Engineer: The target is the regulator of G-protein signaling RGS8 from Acrasis kona.

Target sequence: MPSVLSLILGKKTKNSSSKKPRTTSLDHKAISDLDPPSFIFSKAPISSRLSQEMTPSRFETSDEPMFVNILSNNDLHEMMKDFARSECSAENIRIWDCIQLYRSSRDYEERMQIAHYIYNTFLSIDAPRPVNIKEIHKEKAWEQIETRRMVGNLFDNIEEAVRECLEDICTRFLRTKEYLEYIELAKQRKEEQLKRESLDSDVKSV

Starting nanobody, numbered sequentially: EVQLVESGGGLVQAGGSLRLSCVASGITYNMINMAWYRQPPGNERDWVATIFLNLTVYADSVKGRFTVSRDNAKNTLYLQMNSLEPEDTATYYCWDRWEEIWGQGTLVTVSS

Analyst: The structures and the changes in binding are all computed predictions, with nothing measured.

Engineer: What does A to L at position 59 of the binder do?

Analyst: A59, in CDR2, only grazes the target's E109. Predicted binding is stronger with leucine, and this becomes the current lead. The pose shifts and L59 rests against E109, probably because the longer side chain can reach the glutamate's carbon stem.

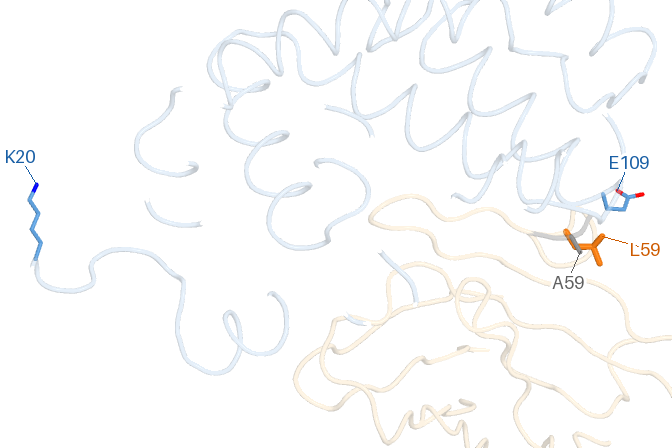
A to L at position 59 near target K20 and E109, with the old side chain gray, the new one orange and target residues blue. Here and below, any dashes link polar atoms that lie close in one sampled model; some don't hold up in repeat predictions, and the text doesn't count them.

Engineer: What about N to A at position 33 with R to L at position 97?

Analyst: N33 in CDR1 brushes target L101, while R97 in CDR3 lies against L101 and forms a salt bridge with target E110. The variant is far less likely to bind, by the model, and is dropped. No reliable pose emerges. Leucine cannot make that salt bridge, a plausible cause, although the two mutations are not separated.

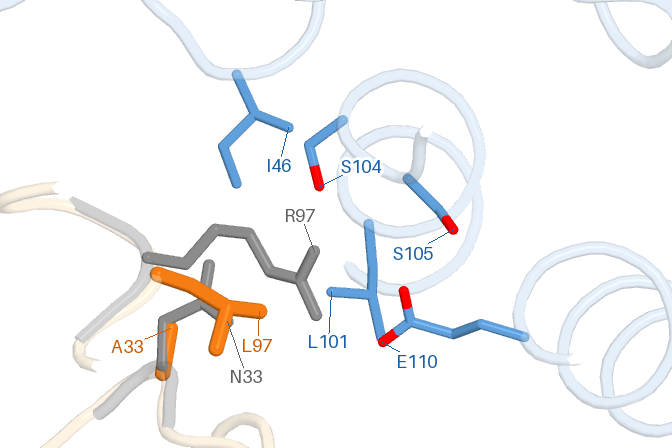
The mutations at 33 and 97, with target L101, S104 and E110.

Engineer: And I to V at position 32?

Analyst: I32, in CDR1, sits against target F39. Predicted binding is much weaker, so isoleucine stays. The model cannot place the variant with confidence. Valine is one carbon smaller and may cover the ring less well, but that hardly explains so large an effect.

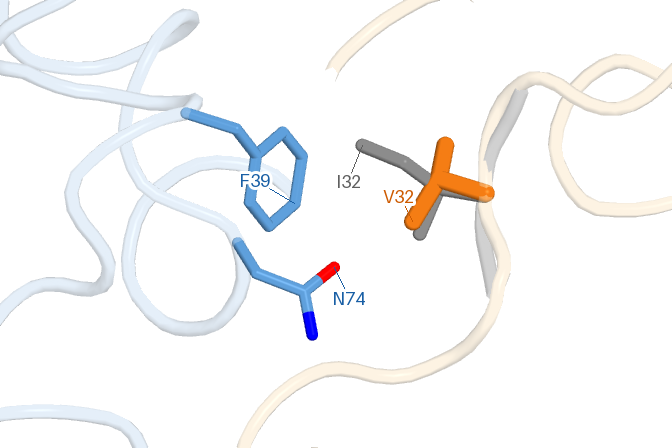
I to V at position 32, with target F39 and N74.

Engineer: How does Y to V at position 29 fare?

Analyst: Y29, also in CDR1, leans on the same F39. The variant is a much poorer predicted binder and is set aside. Its placement is uncertain too, perhaps because this pose relies on a broad aromatic surface that valine cannot supply.

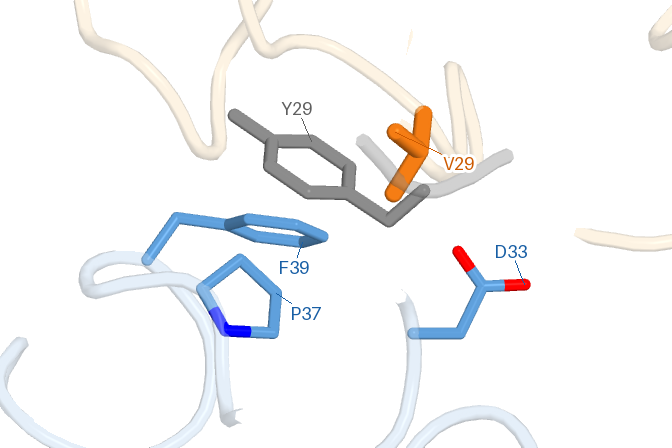
Y to V at position 29, with target D33, P37 and F39.

Engineer: What happens with L to H at position 53 and W to T at position 98?

Analyst: L53 in CDR2 contacts target D97. W98 in CDR3 contacts target F39 and I46, with a backbone hydrogen bond to K43. The pair makes a better predicted binder, which takes over as the current lead. In a different pose, H53 meets target H77 and hydrogen bonds to it, while T98 has no lasting contact. Histidine may suit this polar patch better than leucine, but either mutation could be responsible.

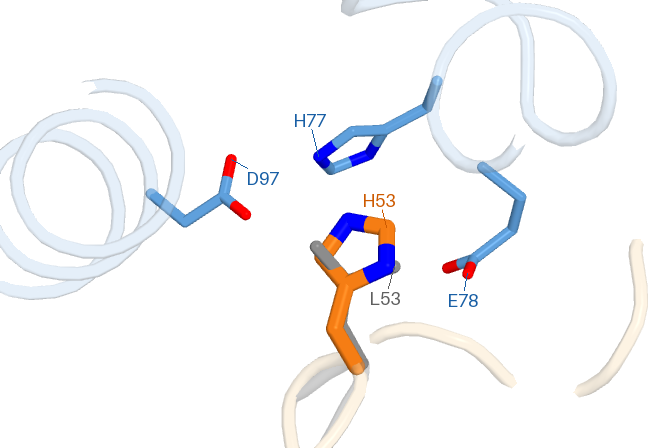
L to H at position 53, with target H77, E78 and D97.

Engineer: Suppose we combine N to D at position 33, T to R at position 50 and R to K at position 97?

Analyst: N33 skims target L101. T50, in CDR2, hydrogen bonds to target E110, and R97 forms a salt bridge with it. Predicted binding is far weaker, and the current lead stands. In a new pose, R50 takes over the salt bridge, contacts L101 and hydrogen bonds to target S104, which D33 and K97 only brush. These gains may not repay the disruption of the T50 and R97 arrangement.

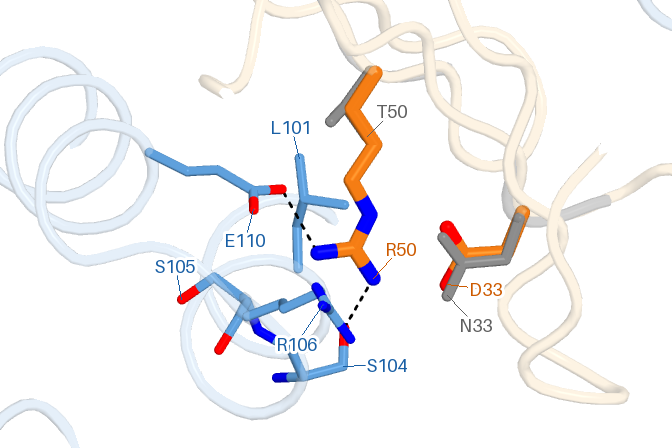
The mutations at 33 and 50, with target L101, S104 and E110.

Engineer: What of Y to P at position 58 with E to Y at position 100?

Analyst: Y58 in CDR2 grazes target Q113, and E100 in CDR3 has no consistent partner. By the model, this variant is much less likely to bind, so neither is kept. P58 still grazes Q113, and Y100 just reaches target R106. The pose shifts, adding some contacts, but binder V57, D60 and K63 all lose Q113. Proline may distort the backbone that positions them.

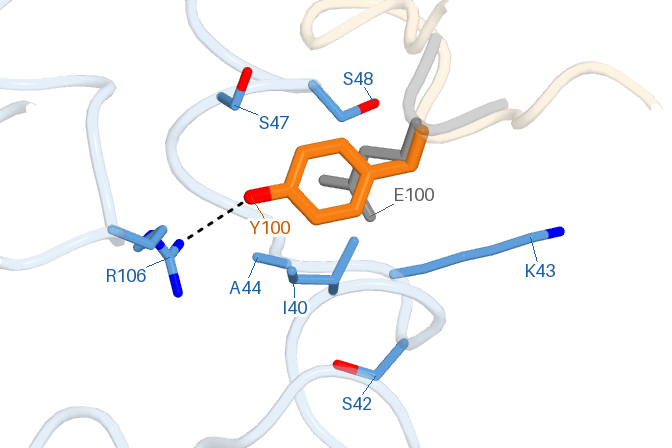
E to Y at position 100, with target K43, S47 and R106.

Engineer: What does F to Y at position 52 do?

Analyst: F52, in CDR2, lies against target D97 and L101. Predicted binding is weaker, and phenylalanine remains. Y52 keeps both contacts and adds target Q100, in a different pose. The extra hydroxyl may be awkward to accommodate, though the contacts show no clear cause.

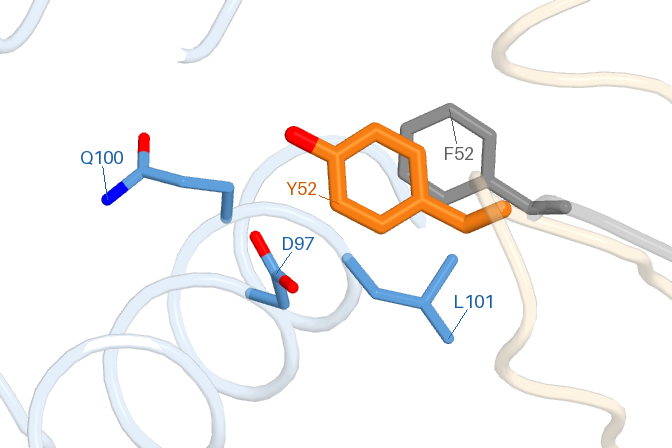
F to Y at position 52, with target D97, Q100 and L101.

Engineer: And T to E at position 56?

Analyst: T56 is in CDR2 but makes no regular contact with the target. Predicted binding is about the same, so the current lead is retained. The pose shifts, yet E56 finds no partner either, which probably explains why its charge matters little.

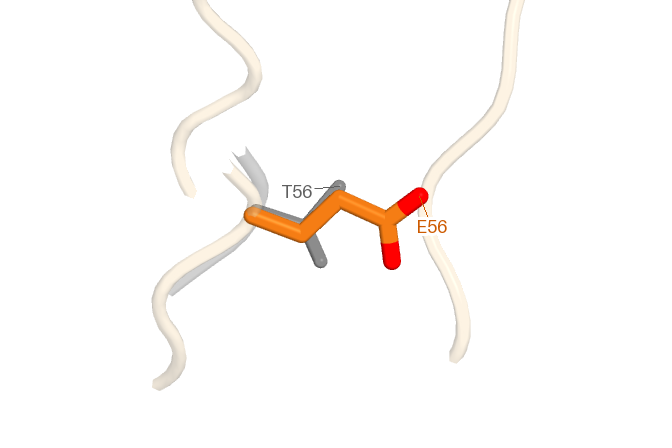
T to E at position 56, with no target residue close enough to draw.

Engineer: How about I to H at position 32?

Analyst: In the current lead, I32 rests on target N74. The variant is about as likely to bind, by the model, and is not adopted. H32 only skims N74, in a different pose. The valine trial began from a design where this residue met F39, so its importance may depend on the pose.

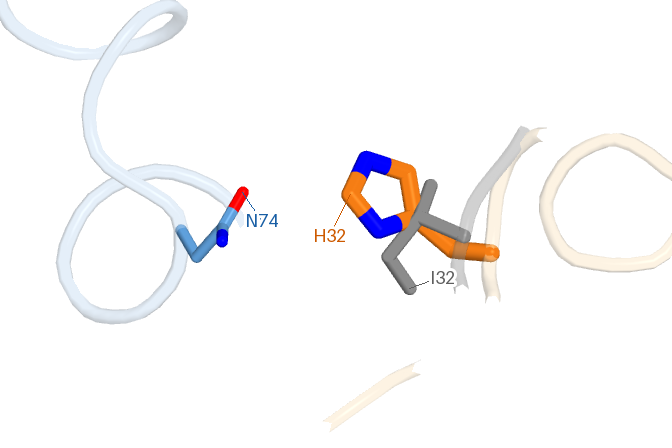
I to H at position 32, with target N74.

Engineer: What comes of T to Y at position 50, H to N at position 53 and L to S at position 55?

Analyst: T50 hydrogen bonds to target E110, H53 contacts and hydrogen bonds to target H77, and L55 in CDR2 lies on target Y117. The result is a far poorer predicted binder and is discarded. There is no dependable pose. Three contacting side chains change together, so none can be singled out.

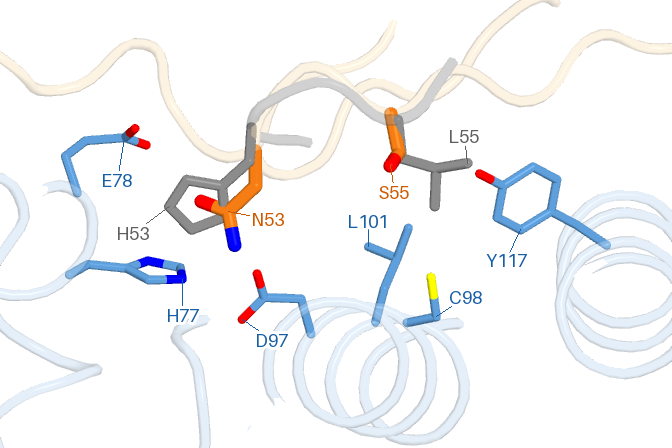
The mutations at 53 and 55, with target H77, L101 and Y117.

Engineer: And T to H at position 50 alone?

Analyst: This replaces just the threonine that bonds to target E110. Predicted binding is much weaker, so T50 stays. H50 also hydrogen bonds to E110 and presses against it and target L101 and S104, but the pose differs. The site probably needs a small side chain as well as a hydrogen bond.

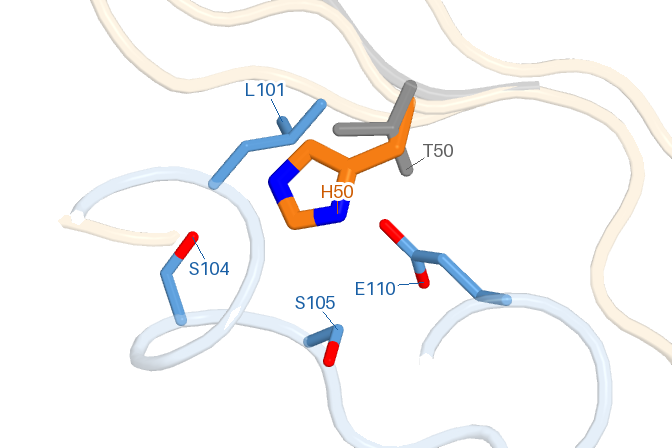
T to H at position 50, with target L101, S104 and E110.

Engineer: What about N to R at position 30, T to I at position 50 and F to Y at position 52?

Analyst: N30 in CDR1 brushes target N74, T50 bonds to E110, and F52 contacts D97 and L101. The model finds this variant far less likely to bind, leaving the current lead unchanged. It gives no trustworthy pose. Isoleucine lacks threonine's hydroxyl, and Y52 is already unfavorable alone, so both may contribute. The role of R30 is unclear.

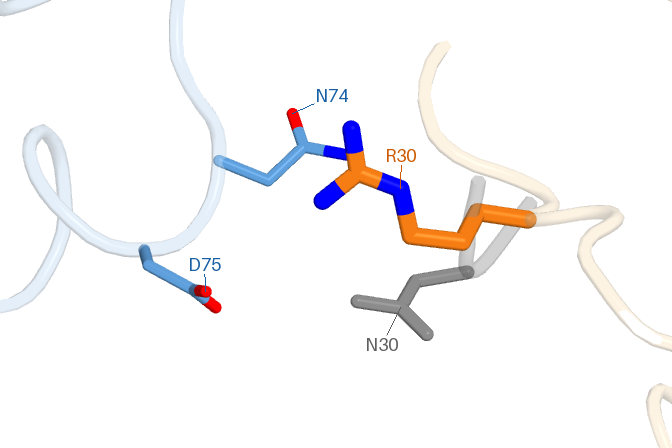
N to R at position 30, with target N74 and D75.

Engineer: How do F to Y at position 52, N to D at position 54 and T to E at position 56 fare together?

Analyst: F52 contacts target D97 and L101, while its CDR2 neighbors N54 and T56 have no stable partners. Predicted binding is stronger, and all three enter the current lead. In a different pose, Y52 keeps those contacts, E56 remains free, and D54 forms a salt bridge with target R94. Since neither Y52 nor E56 helps alone, that charge pair is the likeliest reason, though D54 is not isolated.

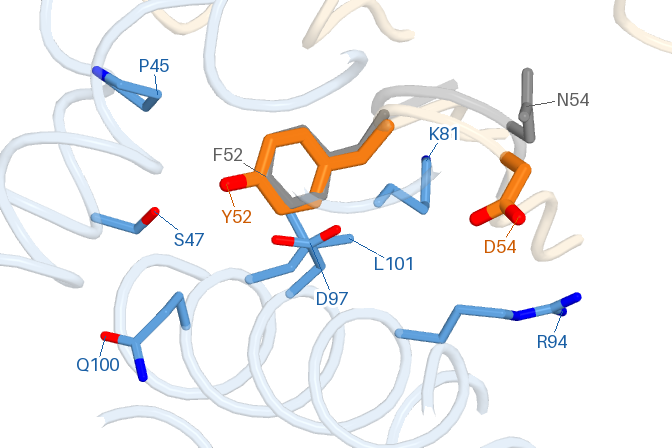
The mutations at 52 and 54, with target R94, D97 and L101.

Engineer: What happens with L to R at position 55 and E to Q at position 100?

Analyst: L55 now nestles among target C98, L101 and Y117, and E100 has no steady contact. This is a much poorer predicted binder, and it goes no further. The pose cannot be assigned confidently. Putting a long, charged arginine into a hydrophobic patch is the likelier cause, though Q100 may contribute.

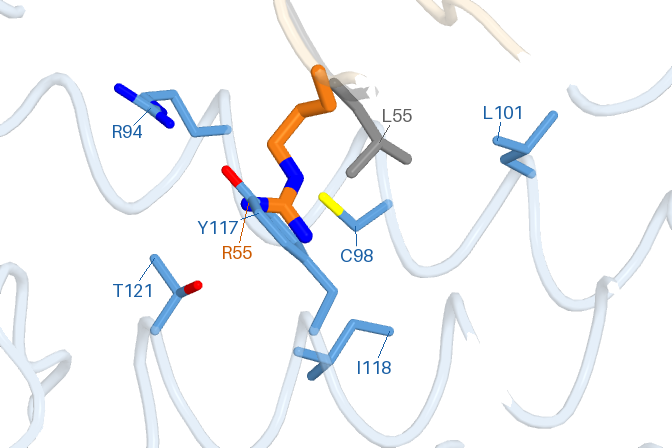
L to R at position 55, with target C98, L101 and Y117.

Engineer: And M to L at position 31?

Analyst: M31, in CDR1, does not consistently touch the target. Predicted binding is essentially unchanged, and methionine is kept. L31 finds no partner either, so this hydrophobic swap probably leaves the interface alone.

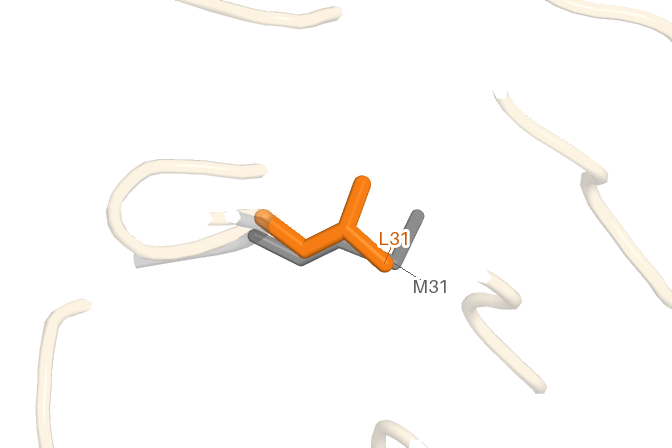
M to L at position 31, with no target residue close enough to draw.

Engineer: What does Y to S at position 52 do?

Analyst: Y52 lies against target D97 and L101. The variant is more likely to bind, by the model, and becomes the current lead. S52 contacts only L101. As the pose shifts, binder V57 reaches target Y117, although T50 loses L101, H53 loses its hydrogen bond to H77, and D60 approaches the like-charged E109. Removing the ring may let CDR2 settle better, consistent with tyrosine faring worse than phenylalanine.

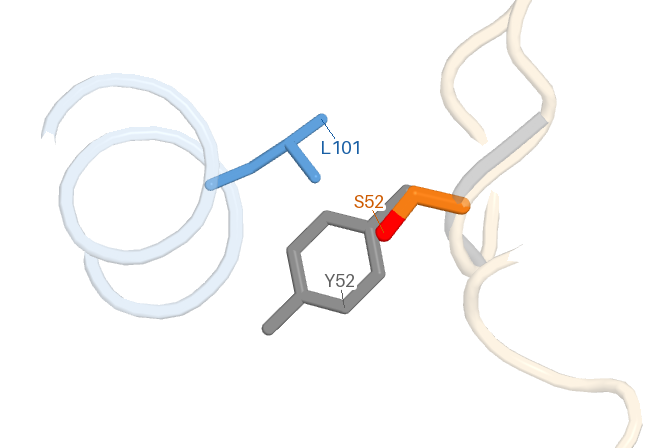
Y to S at position 52, with target L101.

Engineer: What about D to E at position 54 with L to I at position 55?

Analyst: D54 forms salt bridges with target R94 and R129 and a backbone hydrogen bond with Y117. L55 contacts target C98, L101, I114 and Y117. The variant is an equally good predicted binder, or nearly so, and the current lead holds. With a shift in pose, E54 pairs with K81 and R94, while I55 trades I114 for D97. Keeping an acid beside a hydrophobic residue probably preserves what matters.

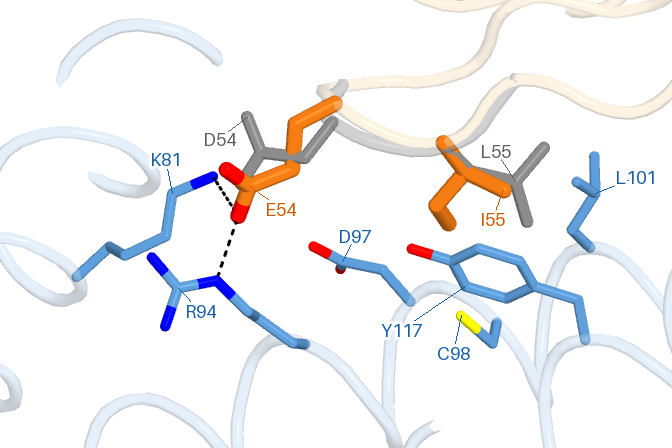
The mutations at 54 and 55, with target K81, R94, L101 and Y117.

Engineer: Which design is best overall?

Analyst: The one carrying S52, H53, D54, E56, L59 and T98. Its predicted binding is far stronger than the starting nanobody's, and its interface is modelled with confidence.

Final sequence: EVQLVESGGGLVQAGGSLRLSCVASGITYNMINMAWYRQPPGNERDWVATISHDLEVYLDSVKGRFTVSRDNAKNTLYLQMNSLEPEDTATYYCWDRTEEIWGQGTLVTVSS

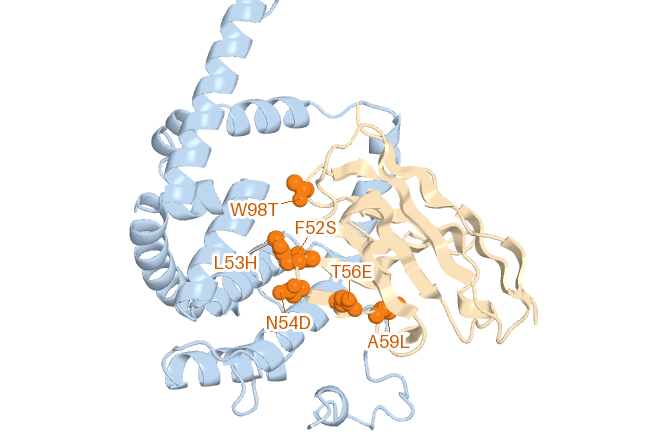
The final complex, with the target pale blue, the binder pale orange and the mutated side chains as orange spheres.

Engineer: What does this target want from a binder?

Analyst: The predictions favor an interface led by CDR2, on a mostly helical surface. Hydrophobic L55 and V57 together cover target C98, L101, I114 and Y117. An acid at 54 pairs with target R94, a small serine at 52 meets L101, H53 lies against H77 and D97, and leucine at 59 reaches E109.

Target E110 takes hydrogen bonds from binder T50 and framework W47, plus a salt bridge from R97. Framework D60 and K63 hydrogen bond to target Q113.

The predictions argue against enlarging T50 and against tyrosine at 52 when serine is an option. Less certainly, because these mutations come in combinations, they also disfavor replacing R97, putting proline at 58, or placing a polar or charged residue at 55.